# Reading the interface between a minibinder and RsfS

The target is the ribosomal silencing factor RsfS from Legionellales, a protein that keeps the bacterial ribosome's subunits apart. Its binding site spans a β-sheet face, neighbouring loops and a helical stretch near the C-terminus.

Target sequence: MSEQPLLLKKLVKALDDNQAIDIVTINVTQQTSVTDYMVICSGRSSRHVKAIAELVIEKMKAEGLKALSQNGLETGEWVLVDFGDFVLHVMLADIRSFYNLEGLWQNPSNN

Starting binder, 80 residues: MSELEIVVVRLREVLKKIEEMLEEFEEAGKPNSPEALRLKNFEIMAKKAIRRFERGPELLSLEYAKELLEIAERVVKKIQ

The predicted pose of the binder on its target:
């Protein structure tokens, strides 16, 4: 619980170390005792998206945060990783822009 | 029934619909398409919200639950 902010910082650092583009963190819950984050970033290509996701999954596992599930790794267009308290989206920029997940929480009328 | 309980009932209904749609994507050979992954995101979020409610209603904010439901219903409607 008190380690969640530290683990989030480690996740963001791992993404940055792997050249993830435009890293955004969104607190999607409104409770003081329970916090979930959506973390969204981009890769330059499908190969880069896949590499970011694979390397970050490995790094976070070494930090004690094992992924509960992962989807989309084979295509590298949009990888969704559920870490429990964090949900990570690694996406091609055009897909990220079109689906606009981050806008859903900041401006619900755009959906 | 409380307002939160009503919202959670509706979250369970939209979750079931999302699961049916994801199964259709899988049968169509498109389980990792962008549309399927968008639905998967909301499947994950709805499941978490419902679990929090089941552990204790105080662990799920009414404001968050309503916002999630509204967005999830809109996403489902757009794909249907």
């Amino acid at each position: 619980m008190s380690e969640q902010p530290l683990l989030l910082k480690k996740l963001v650092k791992a993404l940055d170390d792997n050249q993830a583009i435009d890293i955004v963190t969104i607190n999607v819950t409104q409770q003081t005792s329970v916090t979930d984050y959506m973390v969204i970033c981009s890769g330059r290509s499908s190969r880069h998206v896949k590499a970011i996701a694979e390397l970050v999954i490995e790094k976070m596992k070494a930090e004690g945060l094992k992924a509960l599930s992962q989807n989309g790794l084979e295509t590298g267009e949009w990888v969704l990783v559920d870490f429990g308290d964090f949900v990570l989206h690694v996406m091609l920029a055009d897909i990220r822009s079109f689906y606009n997940l981050e806008g859903l929480w900041q401006n619900p009328s755009n959906n | 029934m409380s307002e939160l309980e009503i919202v959670v009932v509706r979250l369970r209904e939209v979750l079931k619909k999302i699961e049916e749609m994801l199964e259709e994507f899988e049968e169509a050979g498109k389980p990792n398409s962008p549309e399927a992954l968008r639905l998967k995101n909301f499947e994950i979020m709805a499941k978490k919200a419902i679990r929090r409610f089941e552990r204790g209603p105080e662990l799920l904010s009414l404001e968050y639950a309503k916002e999630l439901l509204e967005i999830a219903e809109r996403v489902v409607k757009k794909i249907q």

All structures and binding effects here are model predictions, and experiments might show something different. Each round mutates the incumbent, the best design so far, and is judged against it. Mutated residues always belong to the binder, and the partners they touch belong to the target.

## The sheet face and its borders

Round 1 makes Asn32→Arg/Tyr64→Phe/Ile71→Lys. Loop residue Asn32 hydrogen-bonds to target Gly72 and Glu74. On helix 3, Tyr64 rests on Val28, Thr29 and Trp105, and Ile71 on Leu104 and Trp105. Predicted affinity is far lower. The binder docks differently, with Arg32 against Glu74, Phe64 against Met38 and Trp105, and Lys71 against Tyr99. Lost loop hydrogen bonds and a charge beside a hydrophobic patch may both contribute.

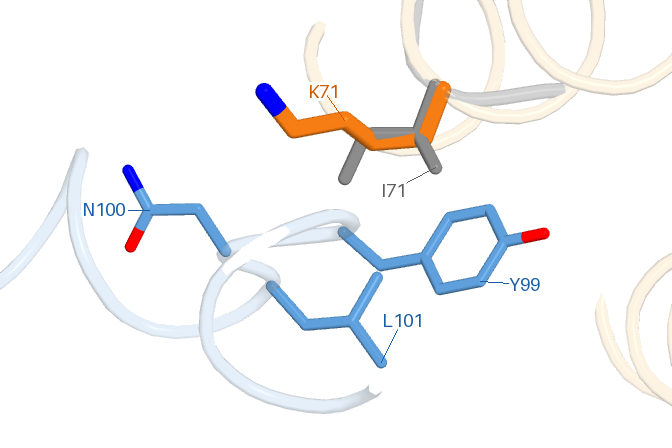
Ile71→Lys near target Tyr99, Asn100 and Leu101, with the old binder overlaid on the new pose; old side chains are gray, new ones orange and target residues blue. Here and below, any dashes link polar atoms that lie close in one sampled model; a bond that most other predictions lack is treated as absent in the text.

Round 2 brings Leu37→Val/Glu63→Asn/Ile71→Leu. Leu37, on helix 2, lies against target Asn71 and Trp78, Glu63 has no steady partner, and Ile71 touches Leu104 and Trp105. The variant scores above the start and becomes the incumbent. In a shifted pose, Val37's backbone hydrogen-bonds to Asn71, Asn63 meets Pro108, and Leu71 meets Tyr99. Binder Asn32 leaves Gly72, while binder Asn41 gains hydrogen bonds to Asn71 and the Trp78 backbone. The reseating of helix 2 may explain the gain, though no single mutation can claim it.

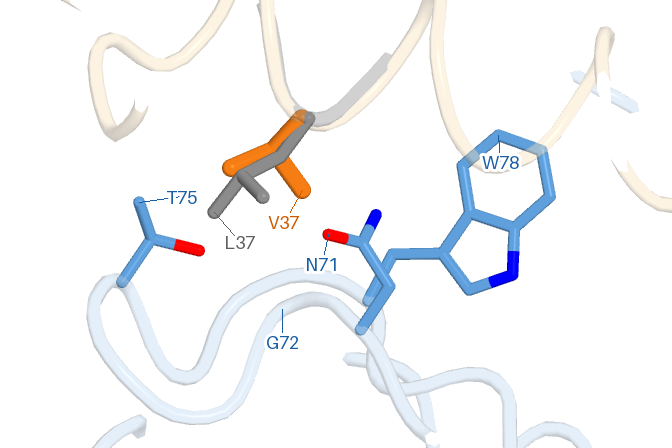
Leu37→Val near target Asn71, Gly72, Thr75 and Trp78, with the old binder overlaid on the new pose.

Round 3 tests Asn41→Leu/Tyr64→Val/Val75→Glu. Besides its hydrogen bonds, Asn41 packs against target Trp78 and Leu80; Tyr64 now covers Leu104 and Trp105, and Val75 grazes Tyr99. By the model, this design is less likely to bind. The pose shifts, Leu41 touches Leu80 and His89, and Val64 and Glu75 find no steady partner. Leucine's side chain cannot hydrogen-bond and valine lacks tyrosine's reach, so either could be costly.

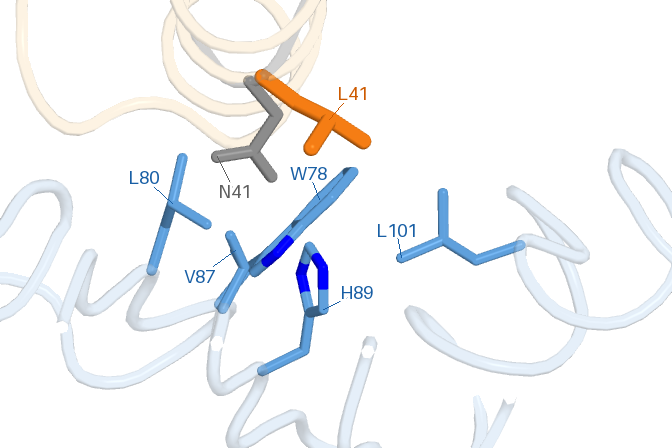
Asn41→Leu near target Trp78, Leu80 and His89, with the old binder overlaid on the new pose.

In round 4, Asn41→Asp/Glu58→Asp/Leu71→Met alters the same hydrogen-bonding asparagine, a loop glutamate brushing target Gln31, and the leucine on Tyr99. The design scores far below the incumbent, and the model cannot place it reliably. Aspartate resembles asparagine in shape but cannot donate a hydrogen bond to a backbone carbonyl, which is one possible cause.

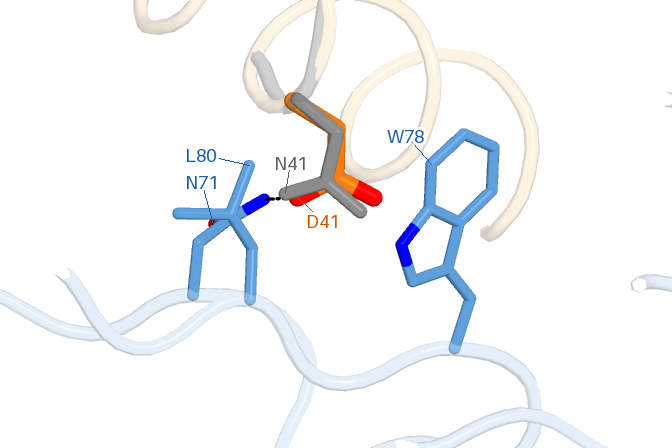
Asn41→Asp with target Asn71, Trp78 and Leu80.

Round 5 combines Met45→Leu/Lys48→Asp/Glu58→Val. On helix 2, Met45 packs against target Trp78 and His89, while Lys48 forms a salt bridge with Asp82 and a hydrogen bond to the Gly84 backbone. Glu58 skims Gln31. Predicted affinity falls sharply. Leu45 touches Leu80 and His89 but misses Trp78, Val58 rests on Gln31, and Asp48 holds nothing steadily. Putting an acid opposite Asp82 probably turns attraction into repulsion.

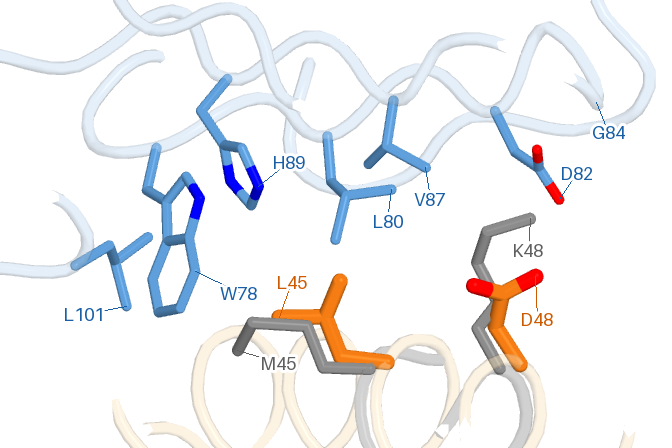
Met45→Leu and Lys48→Asp with target Trp78, Leu80, Asp82, Gly84 and His89.

Round 6 stays on helix 2 with Arg38→Tyr/Lys40→His/Ile44→His. Arg38 pairs with target Glu77, Lys40 leans on Asn71, and Ile44 on Leu80. The result scores below the incumbent. Tyr38 hydrogen-bonds to Glu77 and touches Trp78, Ile95 and Tyr99; His44 adds a hydrogen bond to Asp82, while His40 hardly reaches Asn71. The added contacts perhaps fail to repay a lost salt bridge and a more polar neighbour for Leu80.

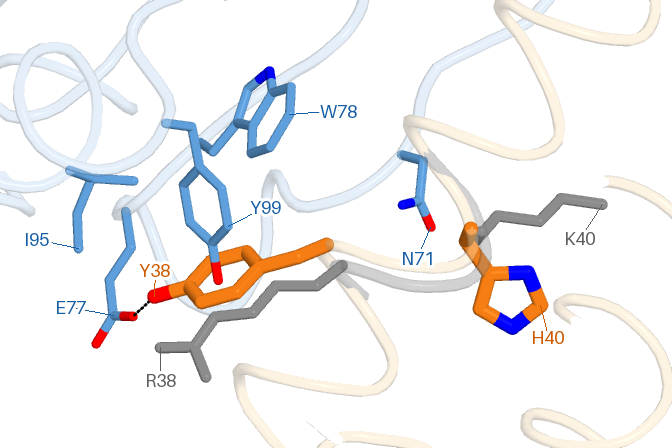
Arg38→Tyr and Lys40→His with target Asn71, Glu77, Trp78, Ile95 and Tyr99.

Round 7 makes Lys16→Glu/Asn32→Lys. Lys16, on helix 1, has no steady target contact, and Asn32 rests against target Glu74. Predicted affinity is essentially unchanged, so the incumbent stays. Glu16 remains unengaged, and Lys32 touches Glu74 without forming a salt bridge. Opposite charges at an interface's edge need not help, probably because water competes for both.

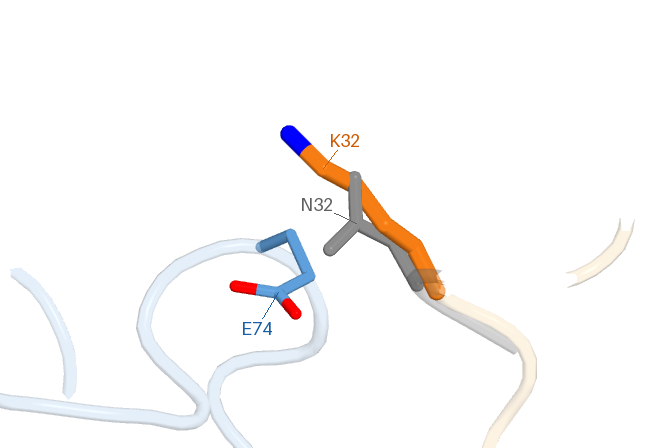
Asn32→Lys beside target Glu74.

## Aromatic surfaces and the Gln31 loop

Round 8 pairs Phe42→Leu/Leu68→Ile. Phe42, on helix 2, packs against target Trp78 and Tyr99, and Leu68, on helix 3, just reaches Leu104. The model rates the pair less likely to bind. Leu42 only brushes Trp78, Ile68 has no steady contact, and binder Tyr64 loses Leu104. Both mutations keep hydrophobic character, which suggests that size and shape matter here too.

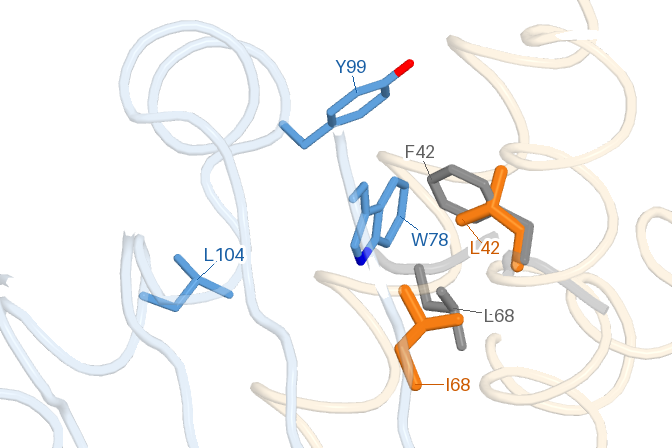
Phe42→Leu and Leu68→Ile with target Trp78, Tyr99 and Leu104.

Round 9 tries Asn32→Leu/Met45→Arg, replacing the residues that touch target Glu74 and the Trp78–His89 surface, respectively. Predicted affinity drops a long way, and no dependable pose emerges. Position 32 has already accepted lysine, so suspicion leans toward burying arginine's charge at 45, although leucine at 32 is not tested alone.

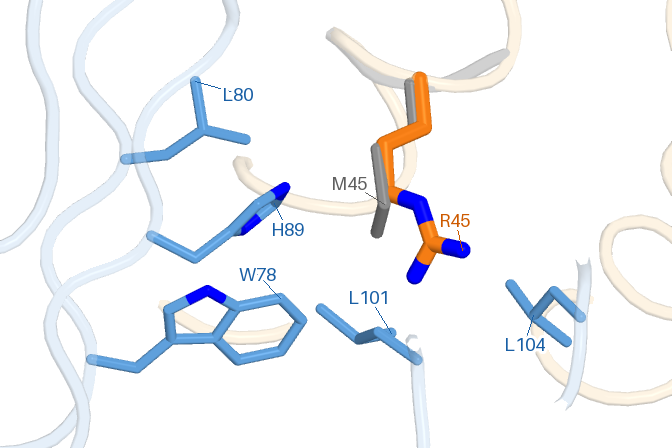
Met45→Arg near target Trp78, Leu80, His89 and Leu101, with the variant overlaid on the earlier design's pose.

Round 10 introduces Glu58→Asp/Leu68→Ala at residues that lightly touch target Gln31 and Leu104, respectively. The variant lands far below the incumbent in score. Asp58 hydrogen-bonds to Gln31 and its loop gains other contacts, but Ala68 merely grazes Trp105, and binder Tyr64 again loses Leu104. Leu68 may support helix 3's placement, though the contacts do not explain so large a fall.

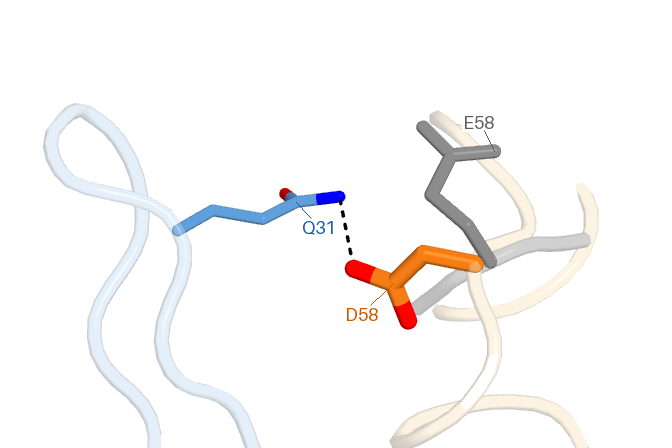
Glu58→Asp beside target Gln31.

Round 11 applies Lys40→Arg/Met45→Ala/Leu71→Val, where the old residues touch target Asn71, the Trp78–His89 surface and Tyr99, in that order. By the model, binding becomes much less likely. Arg40 and Val71 keep their predecessors' partners, but Ala45 has none, and binder Tyr64 trades Leu104 for Val28. A gap left by methionine is a plausible cause.

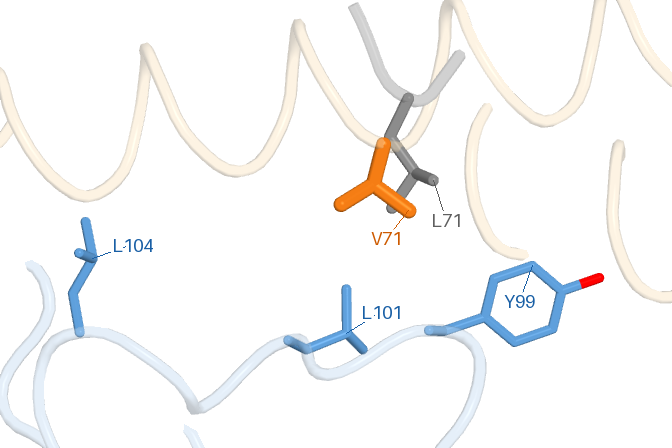
Leu71→Val with target Tyr99, Leu101 and Leu104.

## The Leu104–Pro108 stretch and its neighbours

Round 12 makes Ala46→Val/Glu67→Asn. Ala46, on helix 2, has no steady target contact, and Glu67, on helix 3, rests on target Leu104. Predicted affinity is higher, and this design becomes the incumbent. Asn67 hydrogen-bonds to the backbone of Leu104 and Gln106 and touches Pro108, while binder Asn63 gains a hydrogen bond to Asn107. An amide can donate to exposed backbone carbonyls, which probably helps. Val46 makes no steady contact but could contribute through the binder's own packing.

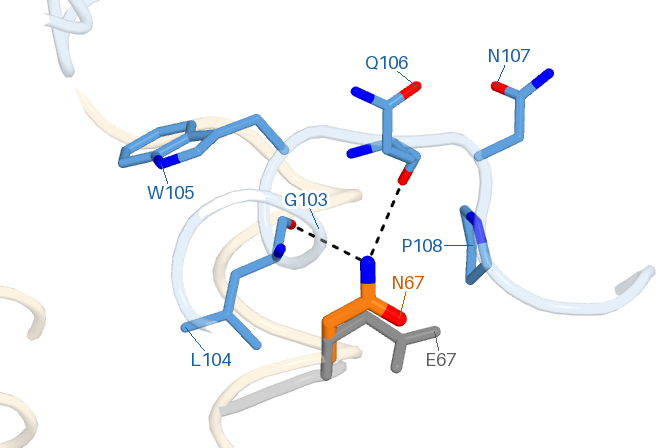
Glu67→Asn along the target stretch from Gly103 to Pro108.

Round 13 follows with Glu58→Lys/Asn67→Val. Glu58 now packs against target Gln31, and Asn67 holds the backbone bonds just described. This pair scores below the new incumbent. Lys58 keeps Gln31 and bonds backbone to backbone with Gln30, but Val67 retains only Leu104 packing. Binder Arg55 also loses its salt bridge to Asp36. The missing amide at 67 is a likely contributor.

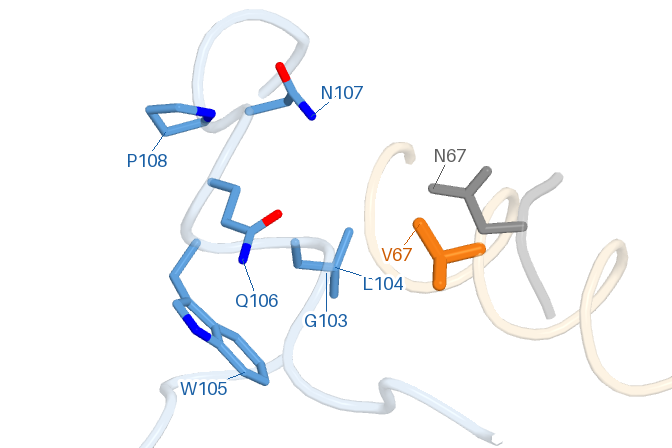
Asn67→Val along the target stretch from Gly103 to Pro108.

Round 14 changes the loop before helix 3 with Glu58→Met/Ser61→Met. Glu58 touches target Gln31, and Ser61 touches Gln30 and Trp105. Predicted affinity declines. Met58 moves to Gln30, Met61 keeps serine's partners, and binder Asn63 loses Gln106. These small changes leave the cause unclear.

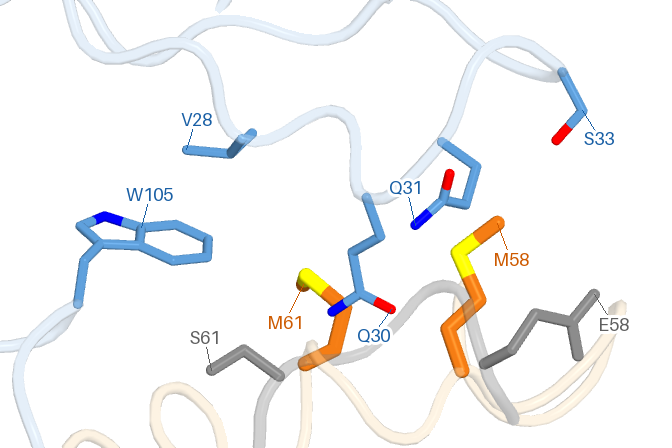
Glu58→Met and Ser61→Met with target Gln30, Gln31 and Trp105.

Round 15 makes Asn41→Val/Leu59→Thr/Tyr64→Trp. Asn41 bonds to target Asn71 and Trp78, Leu59 lies on Gln31, and Tyr64 on Leu104 and Trp105. The design is far less likely to bind, by the model, which finds no trustworthy pose. Valine removes the side-chain hydrogen bonds at 41 and tryptophan may crowd 64, but their effects cannot be separated.

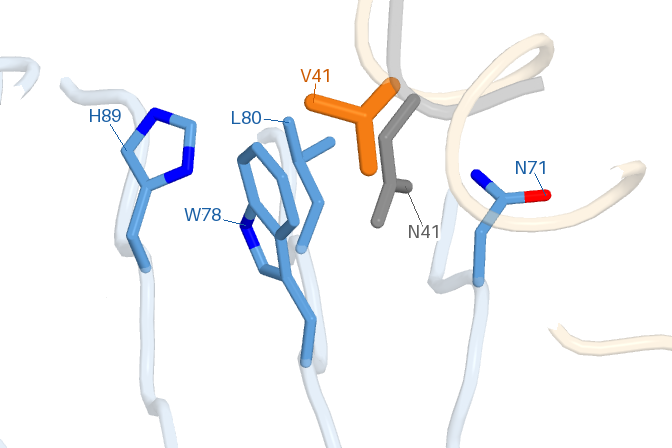
Asn41→Val with target Asn71, Trp78, Leu80 and His89.

Round 16 tests Arg55→Lys/Leu62→Gln/Val75→Tyr. Arg55, on helix 2, pairs with target Asp36, while Leu62 and Val75, on helix 3, skim Gln30 and Tyr99. The variant scores about level with the incumbent, which stays. Lys55 and Gln62 have no steady partners, and Tyr75 settles on Tyr99. The lost salt bridge may be dispensable because binder Arg52 also engages Asp36, or the new packing may offset it.

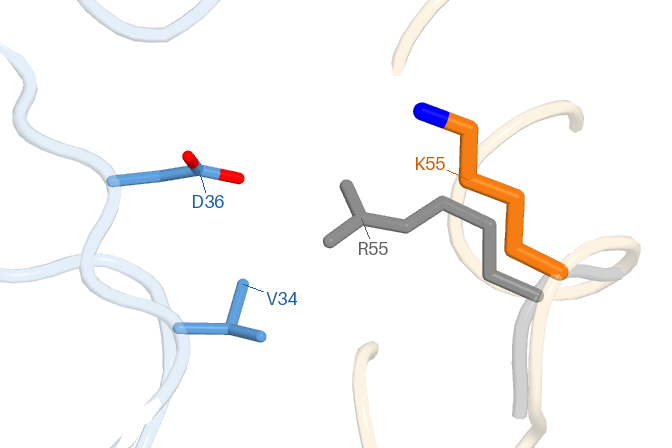
Arg55→Lys near target Val34 and Asp36.

Round 17 brings Phe42→Tyr/Arg52→Lys/Asn67→Asp. Phe42 contacts target Trp78 and Tyr99, Arg52 contacts Val28 and Asp36, and Asn67 bonds to the Leu104 and Gln106 backbone. Predicted affinity is much lower. Tyr42 keeps its aromatic partners, and Lys52 keeps the salt bridge but not Val28; binder Arg55 loses Asp36. Asp67 loses the backbone bonds, as valine did, again suggesting that 67 needs a hydrogen-bond donor.

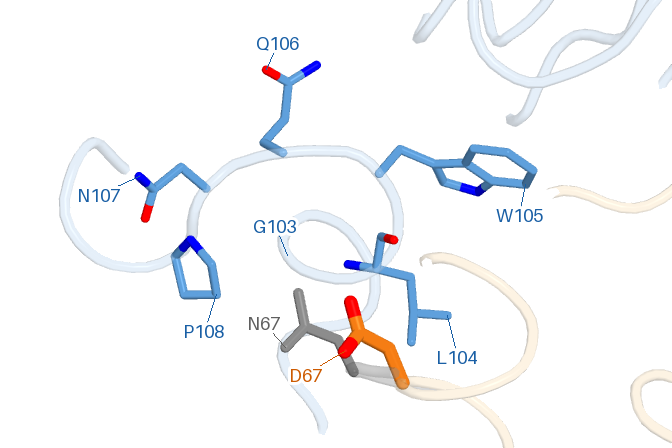
Asn67→Asp along the target stretch from Gly103 to Pro108.

Round 18 combines Phe42→Gln/Leu60→Ile/Lys78→Trp. Phe42 lies on target Trp78 and Tyr99, Leu60 brushes Gln30, and binder Lys78 brushes Phe98. The design scores far below the incumbent. The binder's new tryptophan packs on Phe98, but Ile60 only grazes Gln31 and Gln42 scarcely reaches target Trp78. Losing the ring at 42 probably hurts, as it seemed to with leucine.

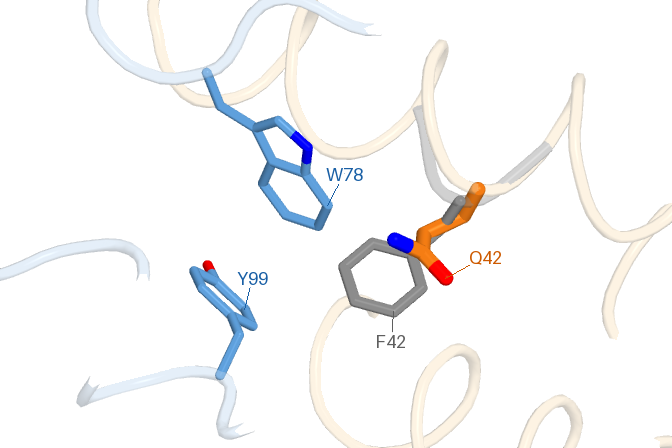
Phe42→Gln with target Trp78 and Tyr99.

## What RsfS wants from a binder

The best design is that of round 12, carrying Leu37→Val/Ala46→Val/Glu63→Asn/Glu67→Asn/Ile71→Leu. It scores far above the start, with a confidently predicted interface.

Its sequence: MSELEIVVVRLREVLKKIEEMLEEFEEAGKPNSPEAVRLKNFEIMVKKAIRRFERGPELLSLNYAKNLLELAERVVKKIQ

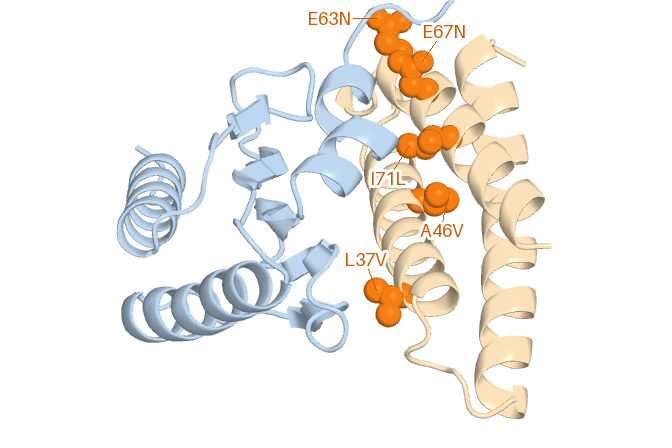
The whole final complex, with the target pale blue, the binder pale orange and side chains that differ from the start as orange spheres.

Because mutations come in groups, each preference is an inference. On helix 2, the predictions favor an amide at 41 for target Asn71 and the Trp78 backbone, phenylalanine at 42 against Trp78 and Tyr99, and methionine's long, flexible side chain at 45 against Trp78, His89 and Leu101. Around these, they favor valine at 37, a hydrophobic residue at 44 over Leu80, and positive charges at 48 and 52 facing Asp82 and Asp36.

On helix 3, they favor asparagines at 63 and 67 along the target's Leu104–Pro108 stretch, tyrosine at 64 over Leu104 and Trp105, leucine at 68, and leucine at 71 against Tyr99. Binder positions 16, 32, 55, 62 and 75 each accept at least one substitution with little net predicted change.

The predictions argue against acids at 41, 48 or 67, aliphatic replacements for the amides at 41 and 67, removing the ring at 42, and shrinking or charging 45. New peripheral contacts do not appear to make up for weakening these central ones.